Target (PRD domain-containing protein, Bacillus cereus group): MIQEKLVVLRDSNTIDESVYGYAQATISLLKNNNIIKEDDEADGFITHLAMATERQRKGEAVDPMDSLVAEQIELDPNAKQAKQQWAEIAELSPISFHENELNFLYLHIITLLSNR

Starting nanobody (numbered sequentially along the chain): DVQLVESGGGLVQPGGSLRLSCAASGRTFSLLGMGWFRQAPGKEREFVVAITPGGKTYDAVSLEGRFTISRDNAKNTVYLQINSLRPEDTAVYYCASILSLSSSSFATPLAYDYWGQGTLVTVSS

Here is the predicted structure of the unmutated complex.
């Protein structure tokens, strides 16, 4: 359950309060955009987003996505919508994301869109 | 949804070796990061090894390289090779999948999306 997971992540200091708030705002945005109806539909994406945002806060690097996987993202029929949705989500963020994070975020949003 | 089924567990002697398998179904396996965790009786689930879709690996430093992960995308299967087995390696071993893998997420069980039911490895003297 994503709400219980976010509480555990915050309470264990795996993510801080600002990252917790960003994750919650993103859930609300996805519901307002009719991308999801229930919070738990976005469990995987929101978990990834929270961890990625915390990486930026800590200055931690992430390796770039495998080039074959990145190529599959560009060919996905939901790729354009996923990038548009990401632009809205990124506007909510208190911190900028390293470019190596983007394809992973797109992949999660593509997965979310295709499960509808 | 992804379904994961572990196999290959059993009883082994100290110093021996064992190879575990994890068969994946449901989603395109080639896009998944995969990890192995273990849980000994009365202990929390602990990270063992993980592998990205492209084959980059992460491993628990405390396990001193005795655990090797590999993947076969044609068979939708990930493997765990366990060498120089010790009694403390006795645990249920779990396969898990994640859409992304990074230095801050690979060791965190809550970051993994799907889990198998586990396979028991018993190392007895």
């Amino acid at each position: 359950m994503i709400q219980e997971k976010l509480v555990v992540l915050r309470d264990s200091n795996t993510i801080d309060e600002s990252v917790y708030g960003y994750a919650q705002a993103t859930i609300s945005l996805l519901k307002n955009n009719n991308i999801i109806k229930e919070d738990d539909e976005a469990d995987g994406f929101i978990t990834h987003l929270a961890m990625a945002t915390e990486r930026q806060r800590k200055g931690e690097a992430v390796d770039p996505m495998d080039s074959l996987v990145a190529e599959q993202i560009e060919l996905d029929p939901n790729a354009k919508q996923a990038k548009q949705q990401w632009a809205e989500i990124a506007e909510l963020s208190p911190i900028s994301f390293h470019e190596n994070e983007l394809n992973f975020l797109y992949l999660h949003i593509i997965t979310l869109l295709s499960n509808r | 949804d992804v379904q994961l089924v572990e196999s290959g567990g059993g009883l082994v002697q100290p110093g021996g070796s064992l190879r575990l398998s994890c068969a994946a179904s449901g989603r395109t396996f080639s896009l998944l990061g995969m990890g192995w965790f273990r849980q000994a009786p009365g202990k929390e689930r602990e990270f063992v090894v993980a592998i990205t879709p492209g084959g980059k690996t992460y491993d628990a430093v405390s396990l001193e390289g005795r655990f090797t992960i590999s993947r076969d995308n044609a068979k939708n299967t990930v493997y765990l090779q366990i060498n120089s087995l010790r009694p403390e390696d006795t645990a249920v071993y779990y396969c898990a999948s994640i859409l992304s893998l990074s230095s801050s997420s690979f060791a965190t069980p809550l970051a993994y999306d799907y889990w198998g039911q586990g396979t028991l490895v018993t190392v007895s003297s």

All structures and binding outcomes here come from computation, and none has been measured.

## Mutant 1

Q: In short, what is the expected effect of L31F+S104E on binding?

A: It is expected to have essentially no effect. The mutations put an aromatic ring in place of Leu31 in the binder's CDR1 and a negative charge in place of Ser104 in CDR3. Neither the starting design nor the mutant settles into a reliable position on the target, so there are no contacts to compare. The starting design remains the current lead.

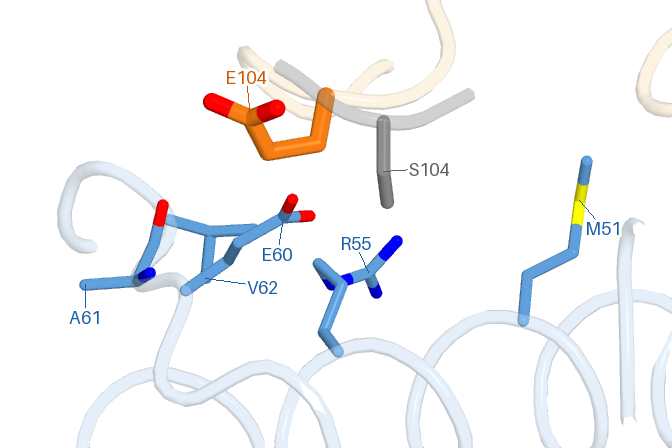
S104E near target Met51, Arg55, Glu60, Ala61 and Val62, with the old side chain in gray, the new one in orange and target residues in blue. Dashes in these pictures mark polar contacts in a single prediction; the text goes by what most predictions agree on, which may be fewer bonds.

## Mutant 2

Q: How does predicted binding shift, if at all, with S104P+F106D?

A: It shifts sharply upward. With these CDR3 mutations, the binder takes up a well-defined position on the target. Its new Asp106 forms a salt bridge with Arg55 on a target helix, a pairing the uncharged phenylalanine could not make. Binder Pro104 has no lasting contact with the target, although proline restricts the backbone and may help shape the loop. Either mutation or both could account for the gain, and both are carried into the new current lead.

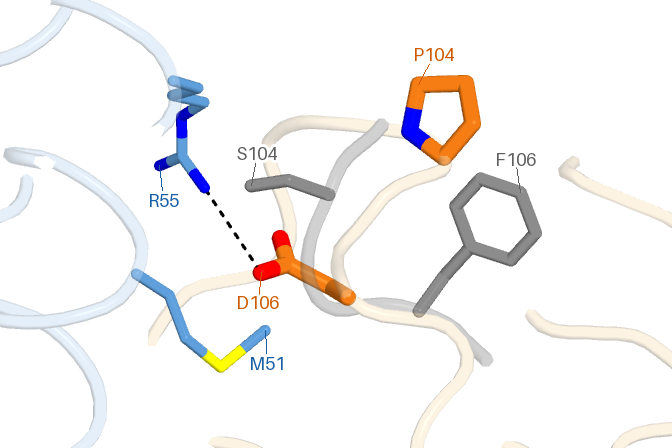
S104P+F106D near target Met51 and Arg55, with the old binder laid onto the new pose.

## Mutant 3

Q: Does the G54H+S103K mutant lose predicted affinity for the target?

A: Yes, a great deal is lost. In the current lead, the backbone of CDR2 Gly54 hydrogen-bonds to target Asp66, and CDR3 Ser103 rests against target Arg55. The mutant can no longer be placed with confidence. Histidine may crowd the close backbone approach that glycine allows, and lysine may be too long for its site, besides bringing a positive charge toward the arginine. Their effects cannot be separated here, and neither is kept.

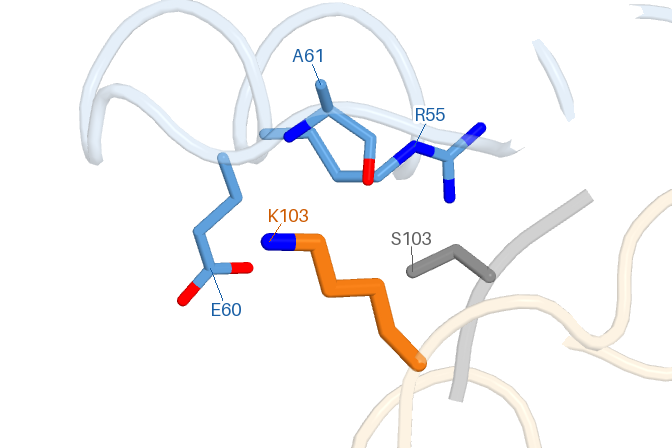
S103K with target Arg55, Glu60 and Ala61.

## Mutant 4

Q: What is L99P expected to do to binding?

A: It is expected to diminish binding greatly. Leu99 in the binder's CDR3 nestles against Leu107, His108 and Thr111 on a target helix, and with proline there the model finds no dependable binding position. Proline has less hydrophobic reach than leucine, lacks a backbone NH and constrains the chain. Lost packing, a distorted loop or both could explain the drop. Leu99 stays.

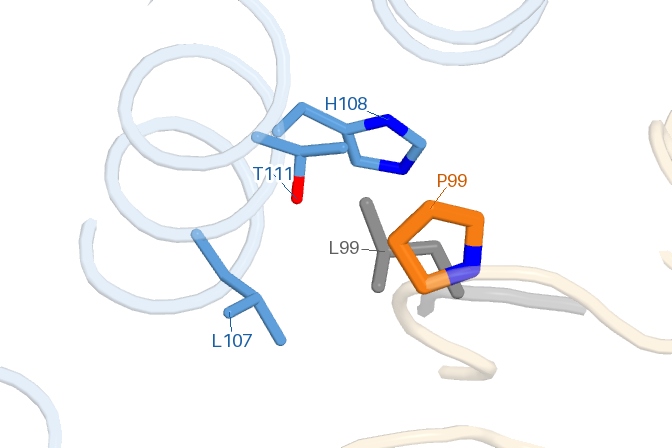
L99P with target Leu107, His108 and Thr111.

## Mutant 5

Q: Which way, if any, does L110A move predicted binding?

A: It moves downward. Leu110 in the binder's CDR3 makes a backbone hydrogen bond to target Lys5 and lies against both Lys5 and Leu9. Alanine preserves the hydrogen bond and the packing with Lys5, but it no longer reaches Leu9. That suggests the leucine side chain contributes by covering a hydrophobic spot on this helix, which a methyl group is too short to do. The current lead keeps Leu110.

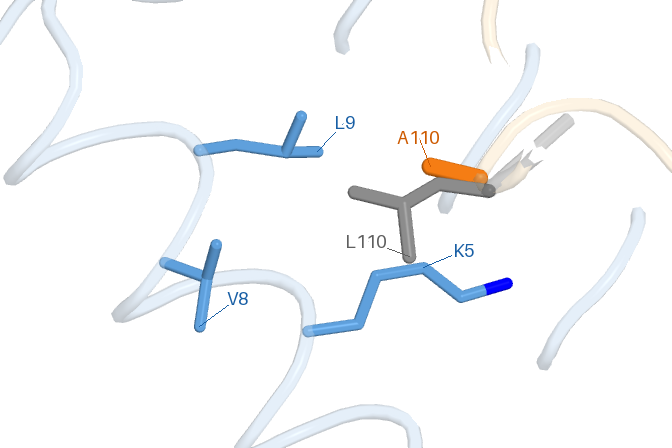
L110A with target Lys5, Val8 and Leu9.

## Mutant 6

Q: Is the P53L mutant predicted to lose affinity?

A: Yes, predicted affinity falls. Pro53 in the binder's CDR2 sits against target Val69, and leucine does so too. The losses appear elsewhere: binder Leu31 comes away from Val69, and binder Ala111 from target Met51. The larger, more flexible leucine may change how the binder is seated, so preserving a local contact need not preserve the rest of the interface. Pro53 is retained.

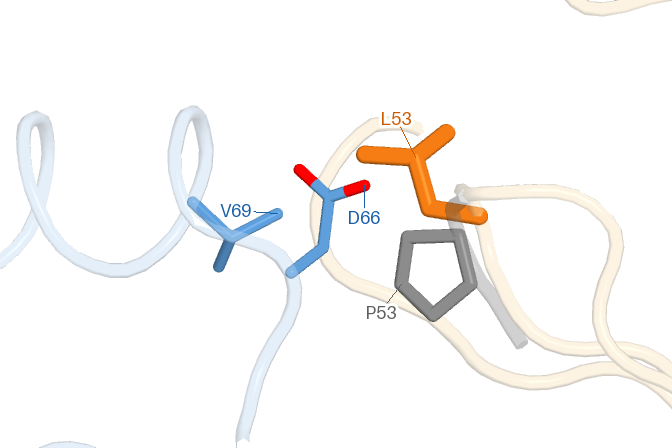
P53L with target Asp66 and Val69.

## Mutant 7

Q: Briefly, what effect should we expect from S100T+D106E?

A: The pair is expected to enhance binding. Both mutations are conservative changes in CDR3. Binder Ser100 hydrogen-bonds to target His48 and His108 and touches target Phe104. Threonine keeps these interactions and, with its extra methyl group, also fits against target Leu107 and His108. Binder Glu106, one carbon longer than aspartate, maintains the salt bridge with target Arg55 and adds a hydrogen bond to His48.

Each residue thus keeps its functional group while reaching more of the target. That plausibly explains the gain, though the credit cannot be divided between them. This mutant becomes the current lead.

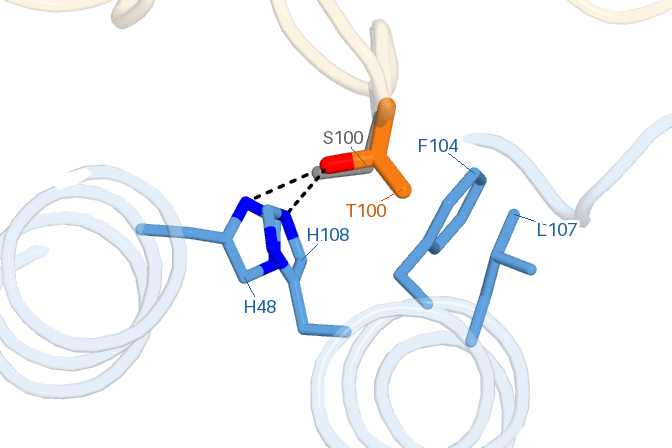
S100T with target His48, Phe104, Leu107 and His108.

## Mutant 8

Q: How does predicted binding respond to S103Y?

A: It shifts steeply downward. Binder Ser103 fits against target Arg55, whereas tyrosine only grazes Val62 in a target loop. Next door, binder Ser102 gains a backbone hydrogen bond to Arg55 but loses its backbone-to-backbone hydrogen bond with target Asp63. Binder Thr100 also loses its packing against target His108. The likely reading is that the ring is too bulky for this position and displaces the neighboring stretch of CDR3. Ser103 stays.

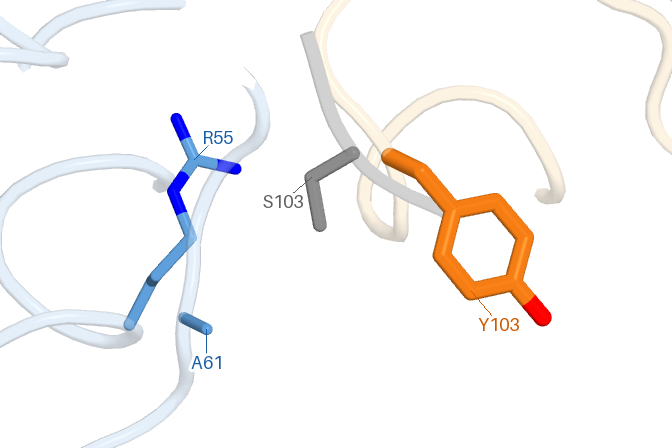
S103Y with target Arg55 and Ala61.

## Mutant 9

Q: Does G54K+T100R cost the binder any predicted affinity?

A: Yes, it costs a large amount. In the current lead, binder Gly54 offers its backbone to target Asp66, while binder Thr100 is tucked among target His48, Phe104, Leu107 and His108. With long, positive side chains at both positions, no convincing complex is modelled. Arginine is probably too big for a site that suits serine and threonine, and lysine may disturb the CDR2 turn. Either could be responsible, and both are dropped.

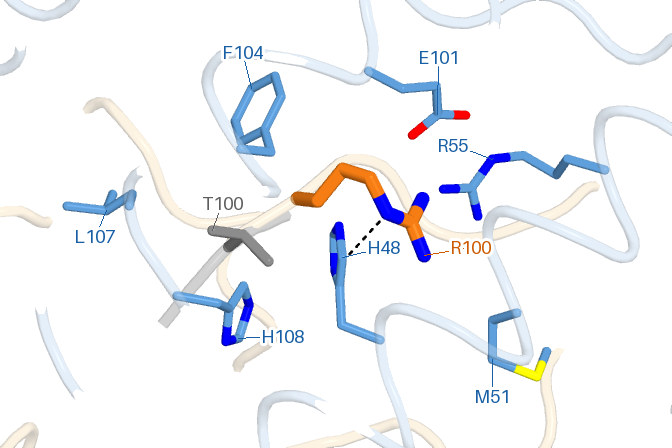
T100R with target His48, Met51, Arg55, Glu101, Phe104, Leu107 and His108.

## Mutant 10

Q: What is the expected effect of S102G on binding?

A: It is expected to strengthen binding. Ser102 in the binder's CDR3 hydrogen-bonds to target Arg55, touches target Phe104 and pairs its backbone with that of target Asp63. Glycine retains only the backbone pairing, and binder Glu106 also gives up its hydrogen bond to target His48.

The contacts alone do not explain the improvement. One possibility is that glycine, with no side chain and greater backbone freedom, lets the loop meet Asp63 with less strain. Gly102 is carried forward in the new current lead.

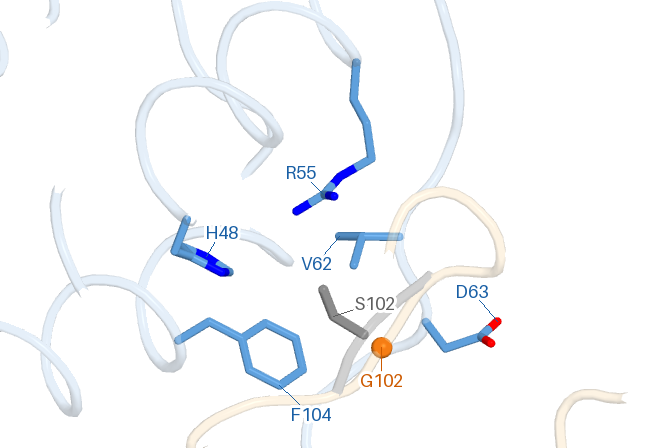
S102G with target His48, Arg55, Val62, Asp63 and Phe104.

## Mutant 11

Q: Does predicted binding shift with S105D, and in which direction?

A: It shifts far downward. Ser105 in the binder's CDR3 hydrogen-bonds to target Arg55, and aspartate turns that contact into a salt bridge. This looks favorable, so the contact change does not account for the result. Binder Glu106 already pairs with the same arginine, and an adjacent carboxylate might repel it or cost more to strip of water than the new bridge repays. The neutral Ser105 is kept.

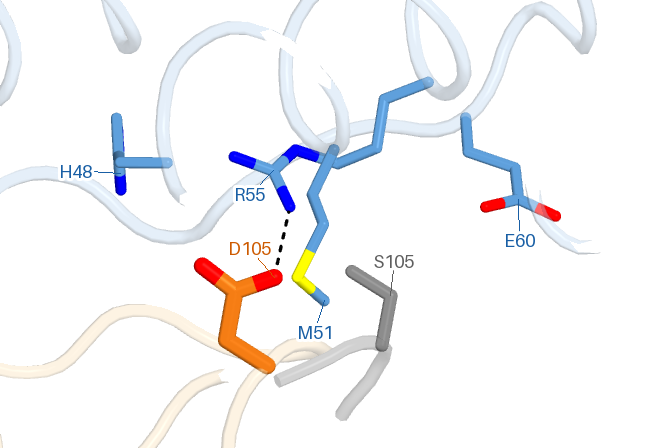
S105D with target His48, Met51, Arg55 and Glu60.

## Mutant 12

Q: Is any affinity predicted to be lost with P53N+L110D?

A: Yes, the predicted loss is large. Binder Asn53 lacks proline's contact with target Val69 and merely brushes target Phe104. Binder Asp110 still touches target Lys5, but it forms no salt bridge and loses both the backbone hydrogen bond and the contact with target Leu9.

The binder also moves on the target. Its Glu106 now meets target Met51, while its Thr52 and Gly54 lose their hydrogen bonds to target Asp66, and its Tyr58 loses the one to target Asp63. Both mutations put polar groups where nonpolar ones met hydrophobic target residues, so either may unseat the binder. The current lead is unchanged.

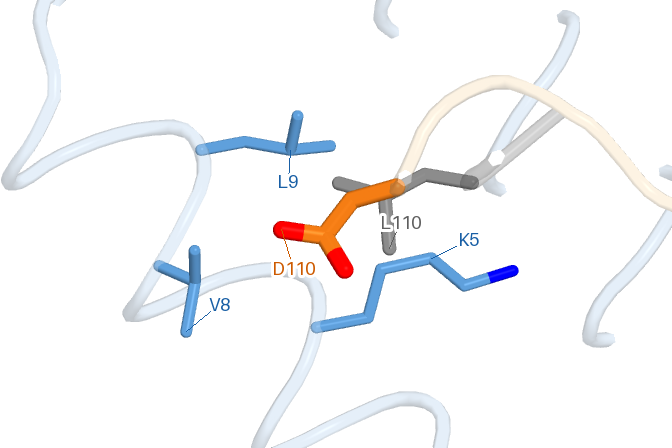
L110D with target Lys5, Val8 and Leu9.

## Mutant 13

Q: How is R27G+G102K expected to affect binding?

A: It is expected to weaken binding severely. Position 27 in the binder's CDR1 has no persistent target contact as either arginine or glycine. Binder Lys102 lies against target His48, Val62 and Phe104, but it loses the backbone pairing with target Asp63 and brings its positive charge close to target Arg55.

Other contacts go too: binder Thr52 with target Asp66, binder Pro53 with target Val69, and the hydrogen bond from binder Thr100 to target His48. Crowding and repulsion at position 102 are the likelier cause, though an indirect effect of R27G cannot be excluded. Neither mutation is adopted.

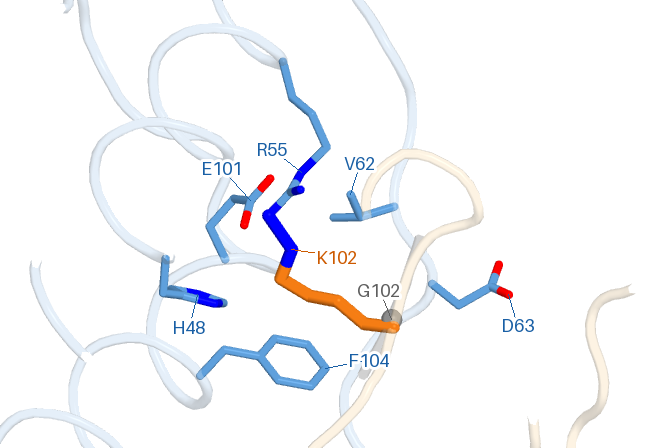
G102K with target His48, Arg55, Val62, Asp63, Glu101 and Phe104.

## Mutant 14

Q: How, if at all, does L31I+G102F change predicted binding?

A: It lowers it sharply. In CDR1, binder Leu31 only skims target Val69 and Gln72, while isoleucine sits more firmly against Val69. In CDR3, Phe102 loses glycine's backbone pairing with target Asp63 and finds no stable contact to replace it.

The binder is repositioned, with its Thr100 now packing against target His48 and its Glu106 against target Met51. Meanwhile, binder Thr52 and Gly54 let go of target Asp66, and binder Pro53 leaves Val69. As in the previous mutant, a large residue at 102 accompanies disruption of CDR2, which suggests a lack of room, although the role of L31I is not isolated. Both mutations are discarded.

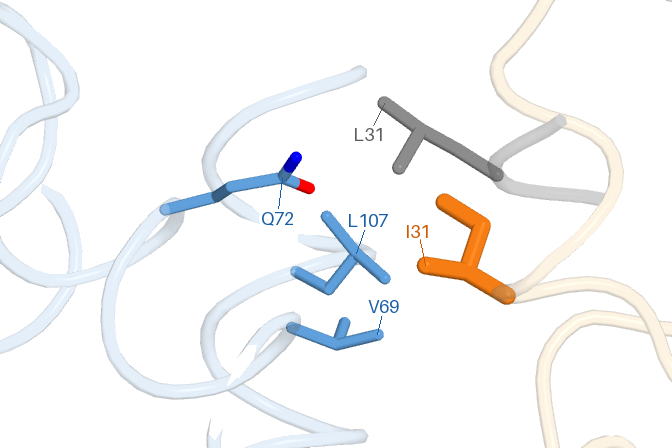
L31I with target Val69, Gln72 and Leu107.

## Mutant 15

Q: Does the S103E mutant give up predicted affinity?

A: Yes, and by a wide margin. Binder Ser103 rests against target Arg55, so glutamate might seem a natural partner, yet the mutant has no trustworthy binding position. Tyrosine alone and lysine together with G54H also fare far worse in the predictions. With aromatic, positive and negative replacements all falling short, size seems to matter more than charge here. Ser103 is retained.

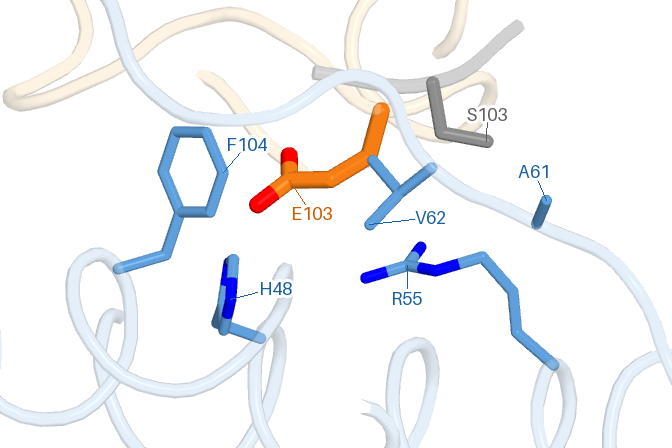
S103E with target His48, Arg55, Ala61, Val62 and Phe104.

## The final design

The best design overall is mutant 10, which carries S100T+S102G+S104P+F106E relative to the start. It has a confidently modelled interface and is predicted to bind far better than the starting nanobody.

Final sequence: DVQLVESGGGLVQPGGSLRLSCAASGRTFSLLGMGWFRQAPGKEREFVVAITPGGKTYDAVSLEGRFTISRDNAKNTVYLQINSLRPEDTAVYYCASILTLGSPSEATPLAYDYWGQGTLVTVSS

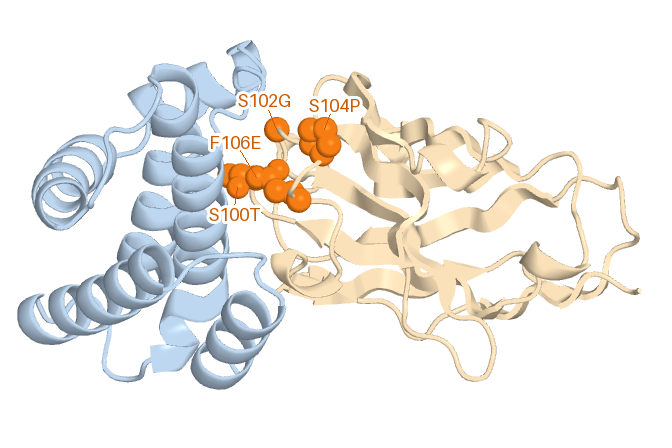
The whole final complex, with the target in pale blue, the binder in pale orange and the side chains that differ from the start as orange spheres.

## What the predictions favor

Around target Arg55, the predictions favor an acidic residue at binder position 106, with small, neutral serines at 103 and 105. Glycine at 102 pairs its backbone with target Asp63. Pro104 arrives together with the acid at 106, and its own contribution is unknown.

Along the target's helices, the binder's CDR3 supplies mostly nonpolar contact. Leu99 covers target Leu107, His108 and Thr111, Leu110 reaches target Lys5 and Leu9, and Thr108 and Ala111 meet target Met51. Position 100 suits a compact hydroxyl-bearing residue, with threonine hydrogen-bonding to target His48 and His108 while packing among the surrounding side chains.

In the binder's CDR2, Pro53 is favored against target Val69. Thr52 and the Gly54 backbone hydrogen-bond to target Asp66, while Lys56 forms a salt bridge and Tyr58 a hydrogen bond with target Asp63.

The predictions argue against larger side chains at binder position 103, a second acid at 105, proline at 99, and shortening Leu110 or replacing Pro53. On the less certain evidence of double mutants, they also disfavor bulk at 54, 100 and 102, added positive charge near target Arg55, and an acid at 110.